# Point mutations in a nanobody modelled against a helix-turn-helix regulator

The target was a helix-turn-helix transcriptional regulator from Streptomyces.

Target sequence: MRAMPRSNNDKFPLFYVTDGPWPQVVLAPTAPLSAHCGLLLARDLDRTMRSRELSLRGLAEMAQVAHSTVARVLNGEVLPDIGTLTRLEDALDLQLWPGPAAVRAAAAGGTANPGRL

Starting nanobody, numbered sequentially along its chain: DVQLVESGGGLVQPGGSLRLSCVASGFLFRIFGMGWVRQAPGKGLEWVSDIDDDGDTDYADSVKGRFAISRDNAKNTLYLQMNRLKPEDTAVYYCARHSGFDEPPGLDGIEIAGQGTQVTVSS

Folding the sequences together gives this model.
């Protein structure tokens, strides 16, 4: 009998932090692609909010998402569900979810700024 | 590694003013609510003031109208301007981070990480 992958065992991104202050962190070698995507999402979302001078509550209102959900995404405590992610992307007119290809590209670059896809 | 470093305390006469500062590091400062709590000698912690991530403020009745909380997210710094100080304001003042995002936390929902700064109001 072959062991099945357990993708639903993925923890939230903050769980895998081994060094550094969030979000400028190093993730454990065991961190799944979803944790890396969540980290890149948090960084990109934070950068976008700073550049557009958006408050946490302002973005939450624009996107029609709970304030605490946006805060937890930014802090690496949760991955957004598809509905939340879609609302954020629509409100900002940006693609925010990096996907596995962008994670692999950021890892290969090493010293590049991995924030934007 | 939440770090909070309080400063600006000292000895002042009644009616005087002080400005406290708290420099934060180790977390994304701008998304957290912050606050001040104080502990008078031999007493428990007393909530003083909160400021949320949008800048909305709240105060204990005992300091309302005399104290002003503010934040500078670019400097990761929280402030407390204290005016018309009274002997009853004598305490160690601690900077606190809210532990959650959903509601103002009260004393149970705060995190203290610094040594505090002593404020003494005496003639």

Every structure and binding outcome here came from computation, not experiment.

(1) Changing aspartate 53 to leucine, in the nanobody's second complementarity-determining region (CDR2), was predicted to impair binding severely. Asp53 had rested against the target's Leu56, formed a salt bridge with Arg57 and hydrogen-bonded to His67. Leucine can make neither polar interaction, a possible reason why the mutant could not be placed reliably on the target.

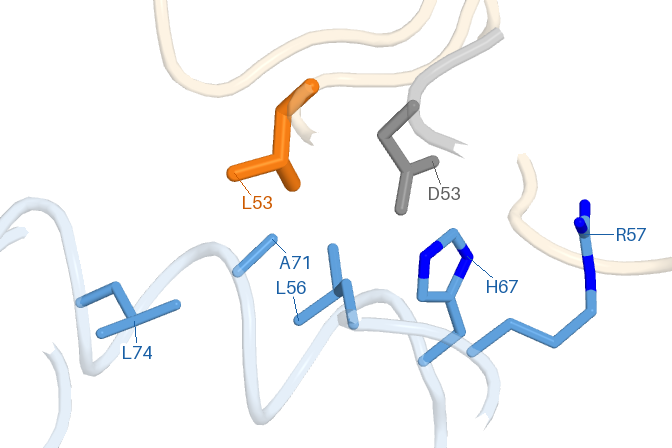
Aspartate 53 to leucine, with the old side chain in gray, the new one in orange and target residues, including Leu56, Arg57 and His67, in blue. Dashes in these pictures mark polar contacts in a single prediction; the text goes by what most predictions agree on, which may be fewer bonds.

(2) With aspartate 54 to arginine, predicted affinity fell sharply from that of the starting design. Asp54 had hydrogen-bonded to the target's Ser55 and lain against Arg57. The mutant's binding mode was uncertain, but a second positive charge beside Arg57 would plausibly be repelled.

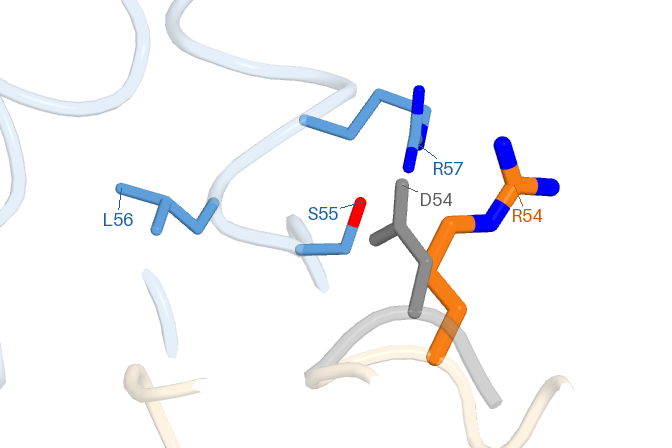
Aspartate 54 to arginine, with target Ser55, Leu56 and Arg57.

(3) Mutating phenylalanine 32 to leucine, in CDR1, was predicted to destabilize the complex greatly. The ring had leaned on the target's Asn75, and no dependable arrangement emerged without it. A flat aromatic face may cover an amide better than a branched chain does.

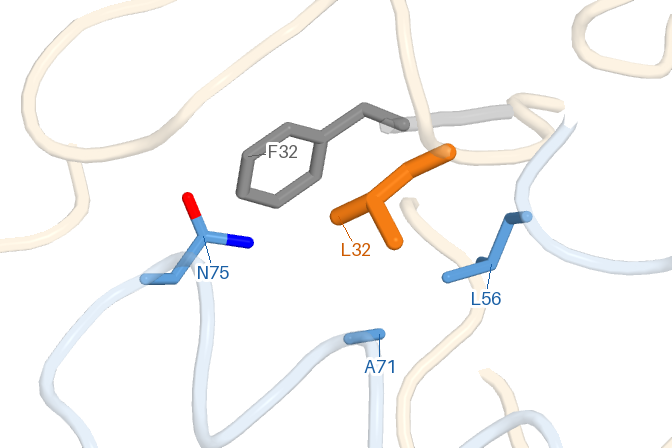
Phenylalanine 32 to leucine, with target Leu56, Ala71 and Asn75.

(4) The aspartate 53 to arginine mutant underperformed the starting design in silico by a wide margin. Its geometry was unresolved, but reversing the charge presumably turned an attraction to the target's Arg57 into a repulsion, while adding bulk near Leu56 and His67.

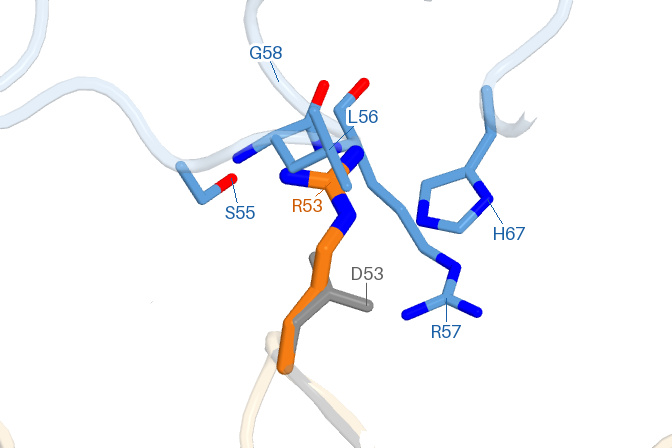
Aspartate 53 to arginine, laid onto the earlier design's pose, with target Leu56, Arg57 and His67.

(5) Changing arginine 30 to tyrosine, in CDR1, was predicted to improve binding, and this mutant became the running best. Arg30 had formed a salt bridge with the target's Asp46 and a hydrogen bond to its backbone, but had also sat close to the positive Arg50. Tyr30 hydrogen-bonded to Asp46 without carrying a charge. Relief from repulsion may have outweighed the lost salt bridge.

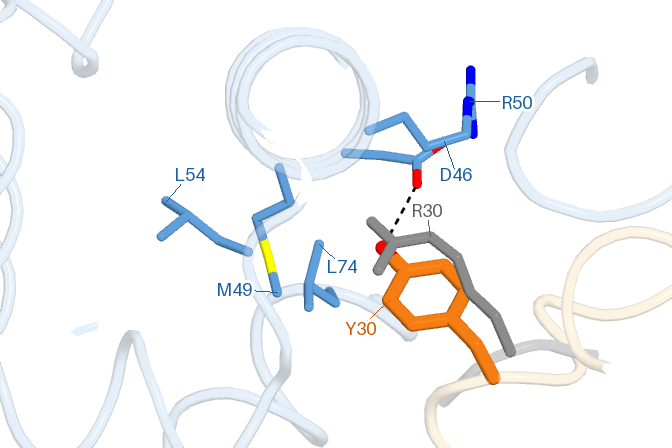
Arginine 30 to tyrosine, with target Asp46, Arg50 and Leu74.

(6) On the Tyr30 background, leucine 28 to aspartate in CDR1 made predicted affinity fall steeply. Leu28, which had touched the target's Asp46 in the starting design, lay against Trp22, Pro23 and Leu74 in the running best. The mutant gave no trustworthy complex, consistent with the cost of burying a carboxylate against a nonpolar patch.

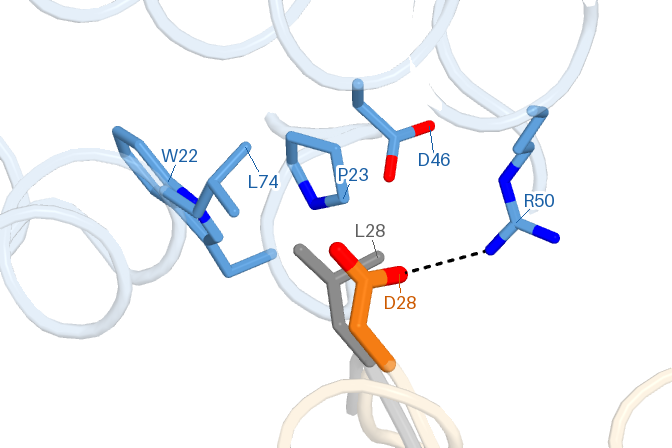
Leucine 28 to aspartate, with target Trp22, Pro23 and Leu74.

(7) Phenylalanine 32 to arginine was predicted to impair binding. Arg32 gave up the contact with the target's Asn75 and found no lasting partner. Nanobody Ile31 also left Asn75, and Leu28 left the target's Trp22 and Pro23. New contacts, from Ile31 to the target's Leu56 and from Asp53 to the backbone of Leu56 and Arg57, apparently did not compensate.

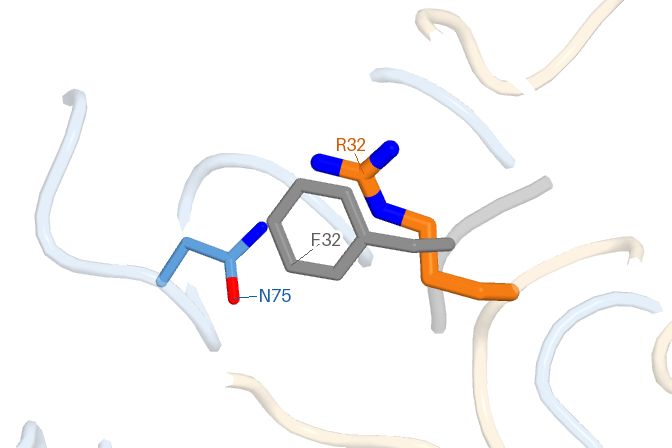
Phenylalanine 32 to arginine, with target Asn75.

(8) Aspartate 53 to glutamine left predicted affinity about the same and was not carried forward. In the running best, Asp53 touched the target's Leu56 and His67, hydrogen-bonding to the latter. Gln53 kept only the Leu56 contact, and nanobody Leu28 slipped off the target's Trp22. On this background, neither the charge nor the hydrogen bond seemed essential.

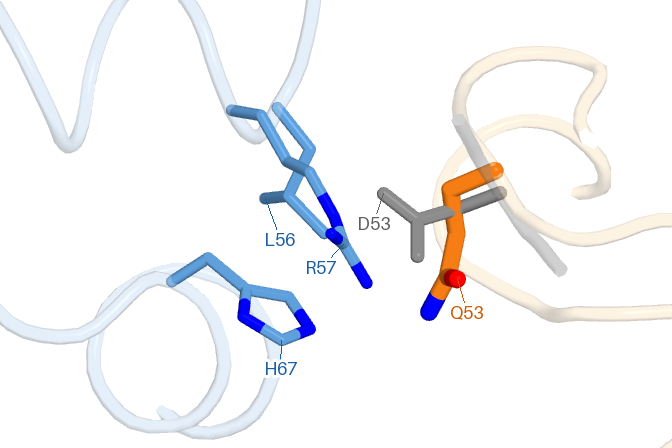
Aspartate 53 to glutamine, with target Leu56, Arg57 and His67.

(9) The glutamate 103 to aspartate mutant, altered in CDR3, roughly matched the running best in silico, so glutamate stayed. Glu103 had made no persistent contact, whereas Asp103 formed a salt bridge with the target's Arg57. Nanobody Leu28 meanwhile lost the target's Trp22. The changes may have cancelled, or the ion pair may have barely repaid the cost of shedding water.

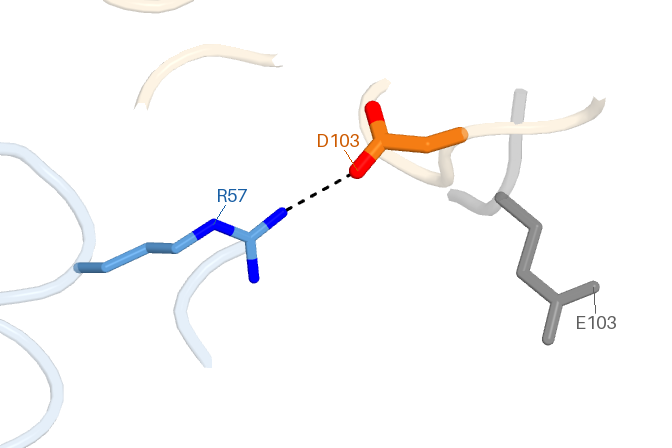
Glutamate 103 to aspartate, with target Arg57.

(10) Phenylalanine 32 to leucine, now alongside Tyr30, was again predicted to destabilize the complex greatly. Phe32 had still rested on the target's Asn75, and the mutant had no well-defined placement. Together with the arginine result, this suggested a need for the ring, although its modest contact did not explain so large a loss.

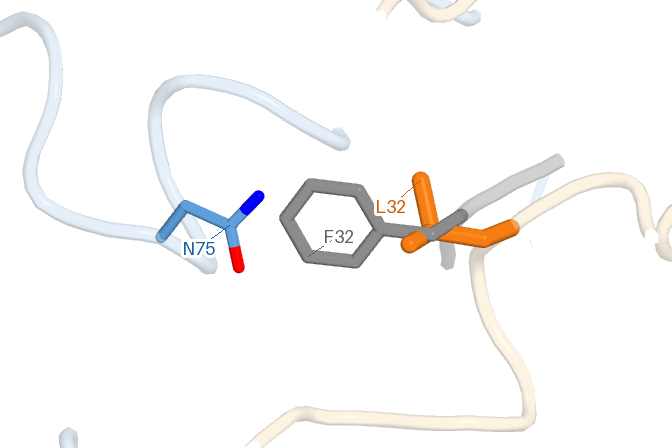
Phenylalanine 32 to leucine, with target Asn75.

(11) With isoleucine 31 to phenylalanine, in CDR1, predicted affinity fell far below that of the running best. Ile31 had nestled among Ala71, Leu74 and Asn75 on a target helix. The larger, rigid ring probably did not fit there, though the model was too uncertain to show it.

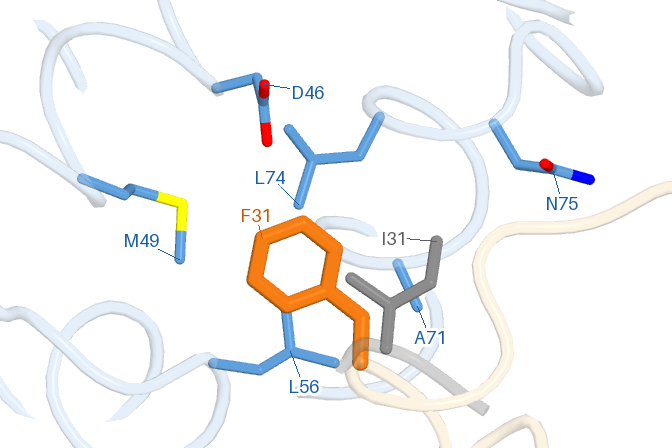
Isoleucine 31 to phenylalanine, with target Ala71, Leu74 and Asn75.

(12) Isoleucine 31 to threonine was predicted to stabilize the complex, and it joined Tyr30 in the running best. Thr31 kept contact with the target's Leu74, exchanged Ala71 for Leu56 and hydrogen-bonded to Asn75, which isoleucine had only touched. Nanobody Tyr30 also reached Leu74. Threonine retains isoleucine's branching near the backbone but is smaller and bears a hydroxyl, which likely suited a site lined by both leucines and an amide.

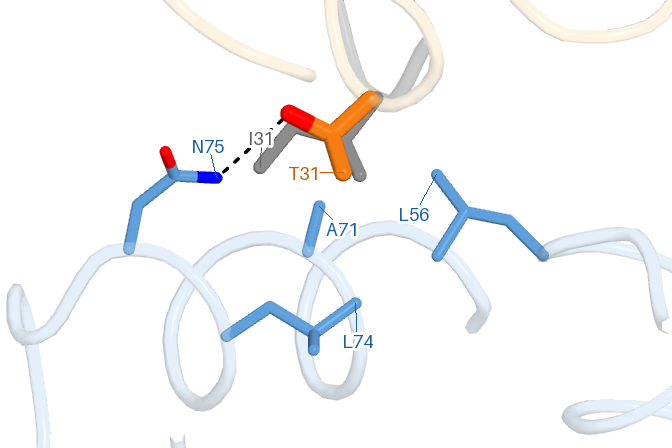
Isoleucine 31 to threonine, with target Leu56, Ala71, Leu74 and Asn75.

(13) The tyrosine 30 to lysine mutant greatly underperformed the new running best in silico. Tyr30 had hydrogen-bonded to the target's Asp46 while lying against Arg50 and Leu74. Lysine's contacts could not be assigned, but it removed the ring and presumably returned a positive charge to the vicinity of Arg50.

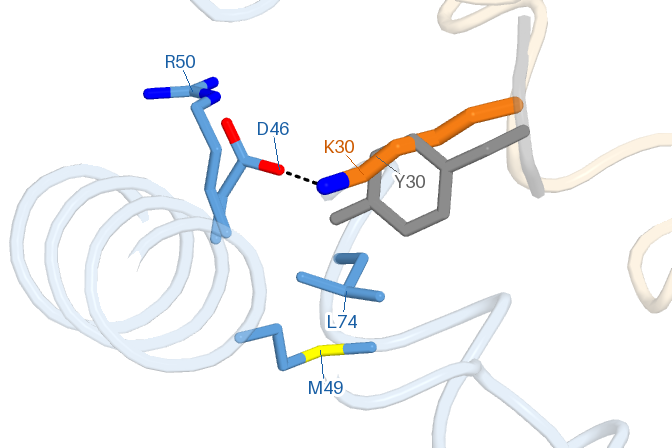
Tyrosine 30 to lysine, with target Asp46, Arg50 and Leu74.

(14) Changing phenylalanine 101 to arginine, in CDR3, was predicted to impair binding. Phe101 had spread across the target's helical Ser68, Ala71, Arg72 and Asn75. Arg101 retained only Ala71 and added a salt bridge to Glu77. Elsewhere, nanobody Tyr30 gained the target's Met49, and Asp102 lost its hydrogen bond to the target's Ser68. The ion pair seemed a poor exchange for broad aromatic packing.

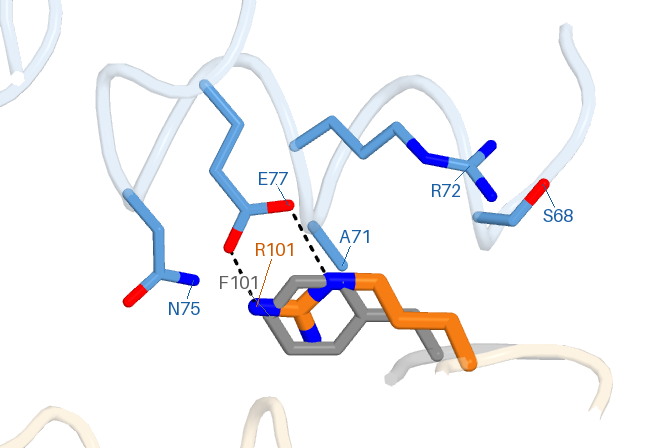
Phenylalanine 101 to arginine, with target Ser68, Ala71, Arg72, Asn75 and Glu77.

(15) With aspartate 54 to glutamine, predicted affinity fell. In the running best, Asp54 both touched the target's Arg57 and formed a salt bridge with it, whereas Gln54 only touched it. Since neutralization cost something and the earlier charge reversal cost more, the negative charge probably mattered here.

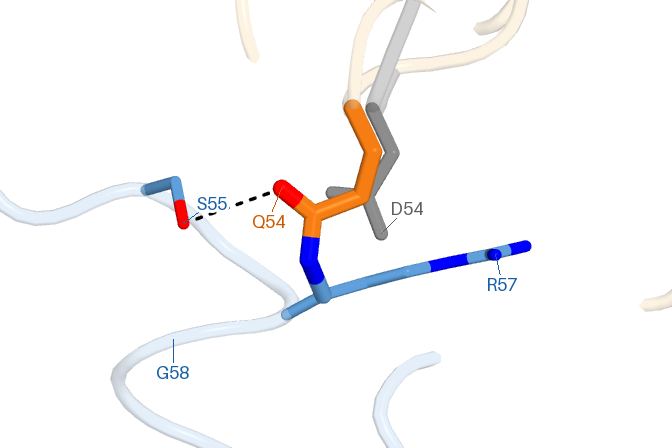
Aspartate 54 to glutamine, with target Ser55, Arg57 and Gly58.

(16) Leucine 28 to histidine was predicted to destabilize the complex severely. Leu28 had covered the target's Trp22, Pro23 and Leu74, and the mutant adopted no convincing orientation. Like aspartate, histidine may have been too polar for this patch.

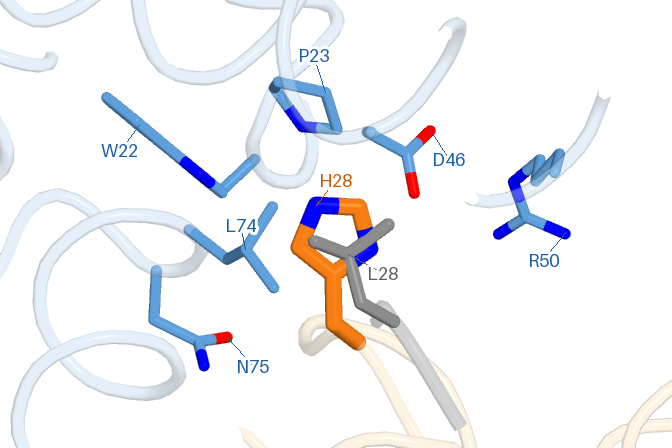
Leucine 28 to histidine, with target Trp22, Pro23 and Leu74.

(17) The leucine 28 to tyrosine mutant underperformed the running best in silico. Tyr28 kept leucine's partners, added the target's Asp46 and Asn75, and made a backbone hydrogen bond to Asn75. Elsewhere on the nanobody, Thr31 gained the target's Ala71, while Tyr30 lost the target's Arg50. Asp53 traded its hydrogen bond to target His67 for a salt bridge with Arg57, and Phe101 traded contact with target Asn75 for a backbone hydrogen bond to His67. These mixed changes did not clearly explain the result, though the bulkier ring may have shifted the whole interface.

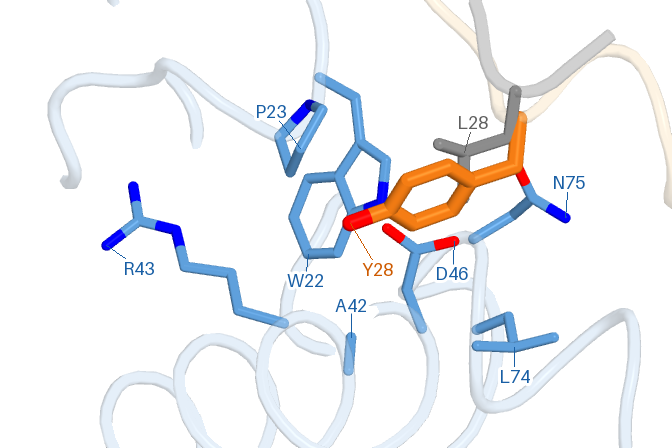
Leucine 28 to tyrosine, with target Trp22, Pro23, Asp46, Leu74 and Asn75.

The best design overall combined arginine 30 to tyrosine with isoleucine 31 to threonine. It far outperformed the starting nanobody in silico, and its interface was modelled with confidence.

Final sequence: DVQLVESGGGLVQPGGSLRLSCVASGFLFYTFGMGWVRQAPGKGLEWVSDIDDDGDTDYADSVKGRFAISRDNAKNTLYLQMNRLKPEDTAVYYCARHSGFDEPPGLDGIEIAGQGTQVTVSS

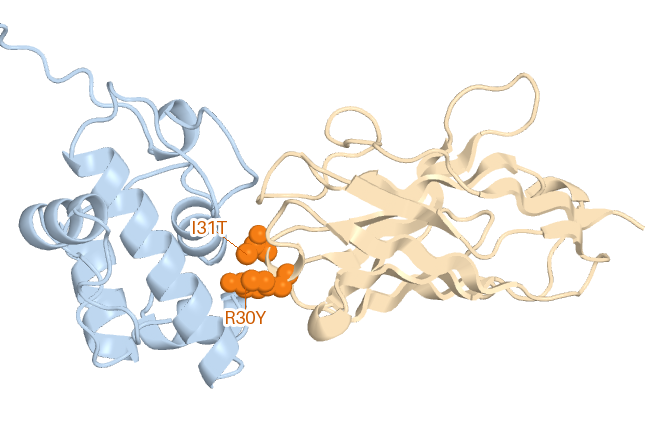
The final complex, with the target in pale blue, the nanobody in pale orange and the mutated side chains, Tyr30 and Thr31, as orange spheres.

In CDR1, the predictions favored leucine at 28 against the target's Trp22, Pro23 and Leu74, and a neutral, hydrogen-bonding aromatic at 30 beside Asp46 and Arg50. They also favored a small hydroxyl-bearing residue at 31 and phenylalanine at 32, both meeting the target's Asn75. In CDR2, position 53 accepted aspartate or glutamine, while 54 did best with a negative charge facing the target's Arg57. In CDR3, phenylalanine was preferred at 101, along the target helix from Ser68 to Asn75. Nanobody Asp102, never mutated, added polar contacts with the target's Ser68 and Arg72.

The predictions disfavored positive side chains at nanobody positions 30, 32, 53, 54 and 101, leucine at 32 or 53, a large ring at 31, and polar or bulkier replacements at 28. A new salt bridge or added contacts did not guarantee higher predicted affinity.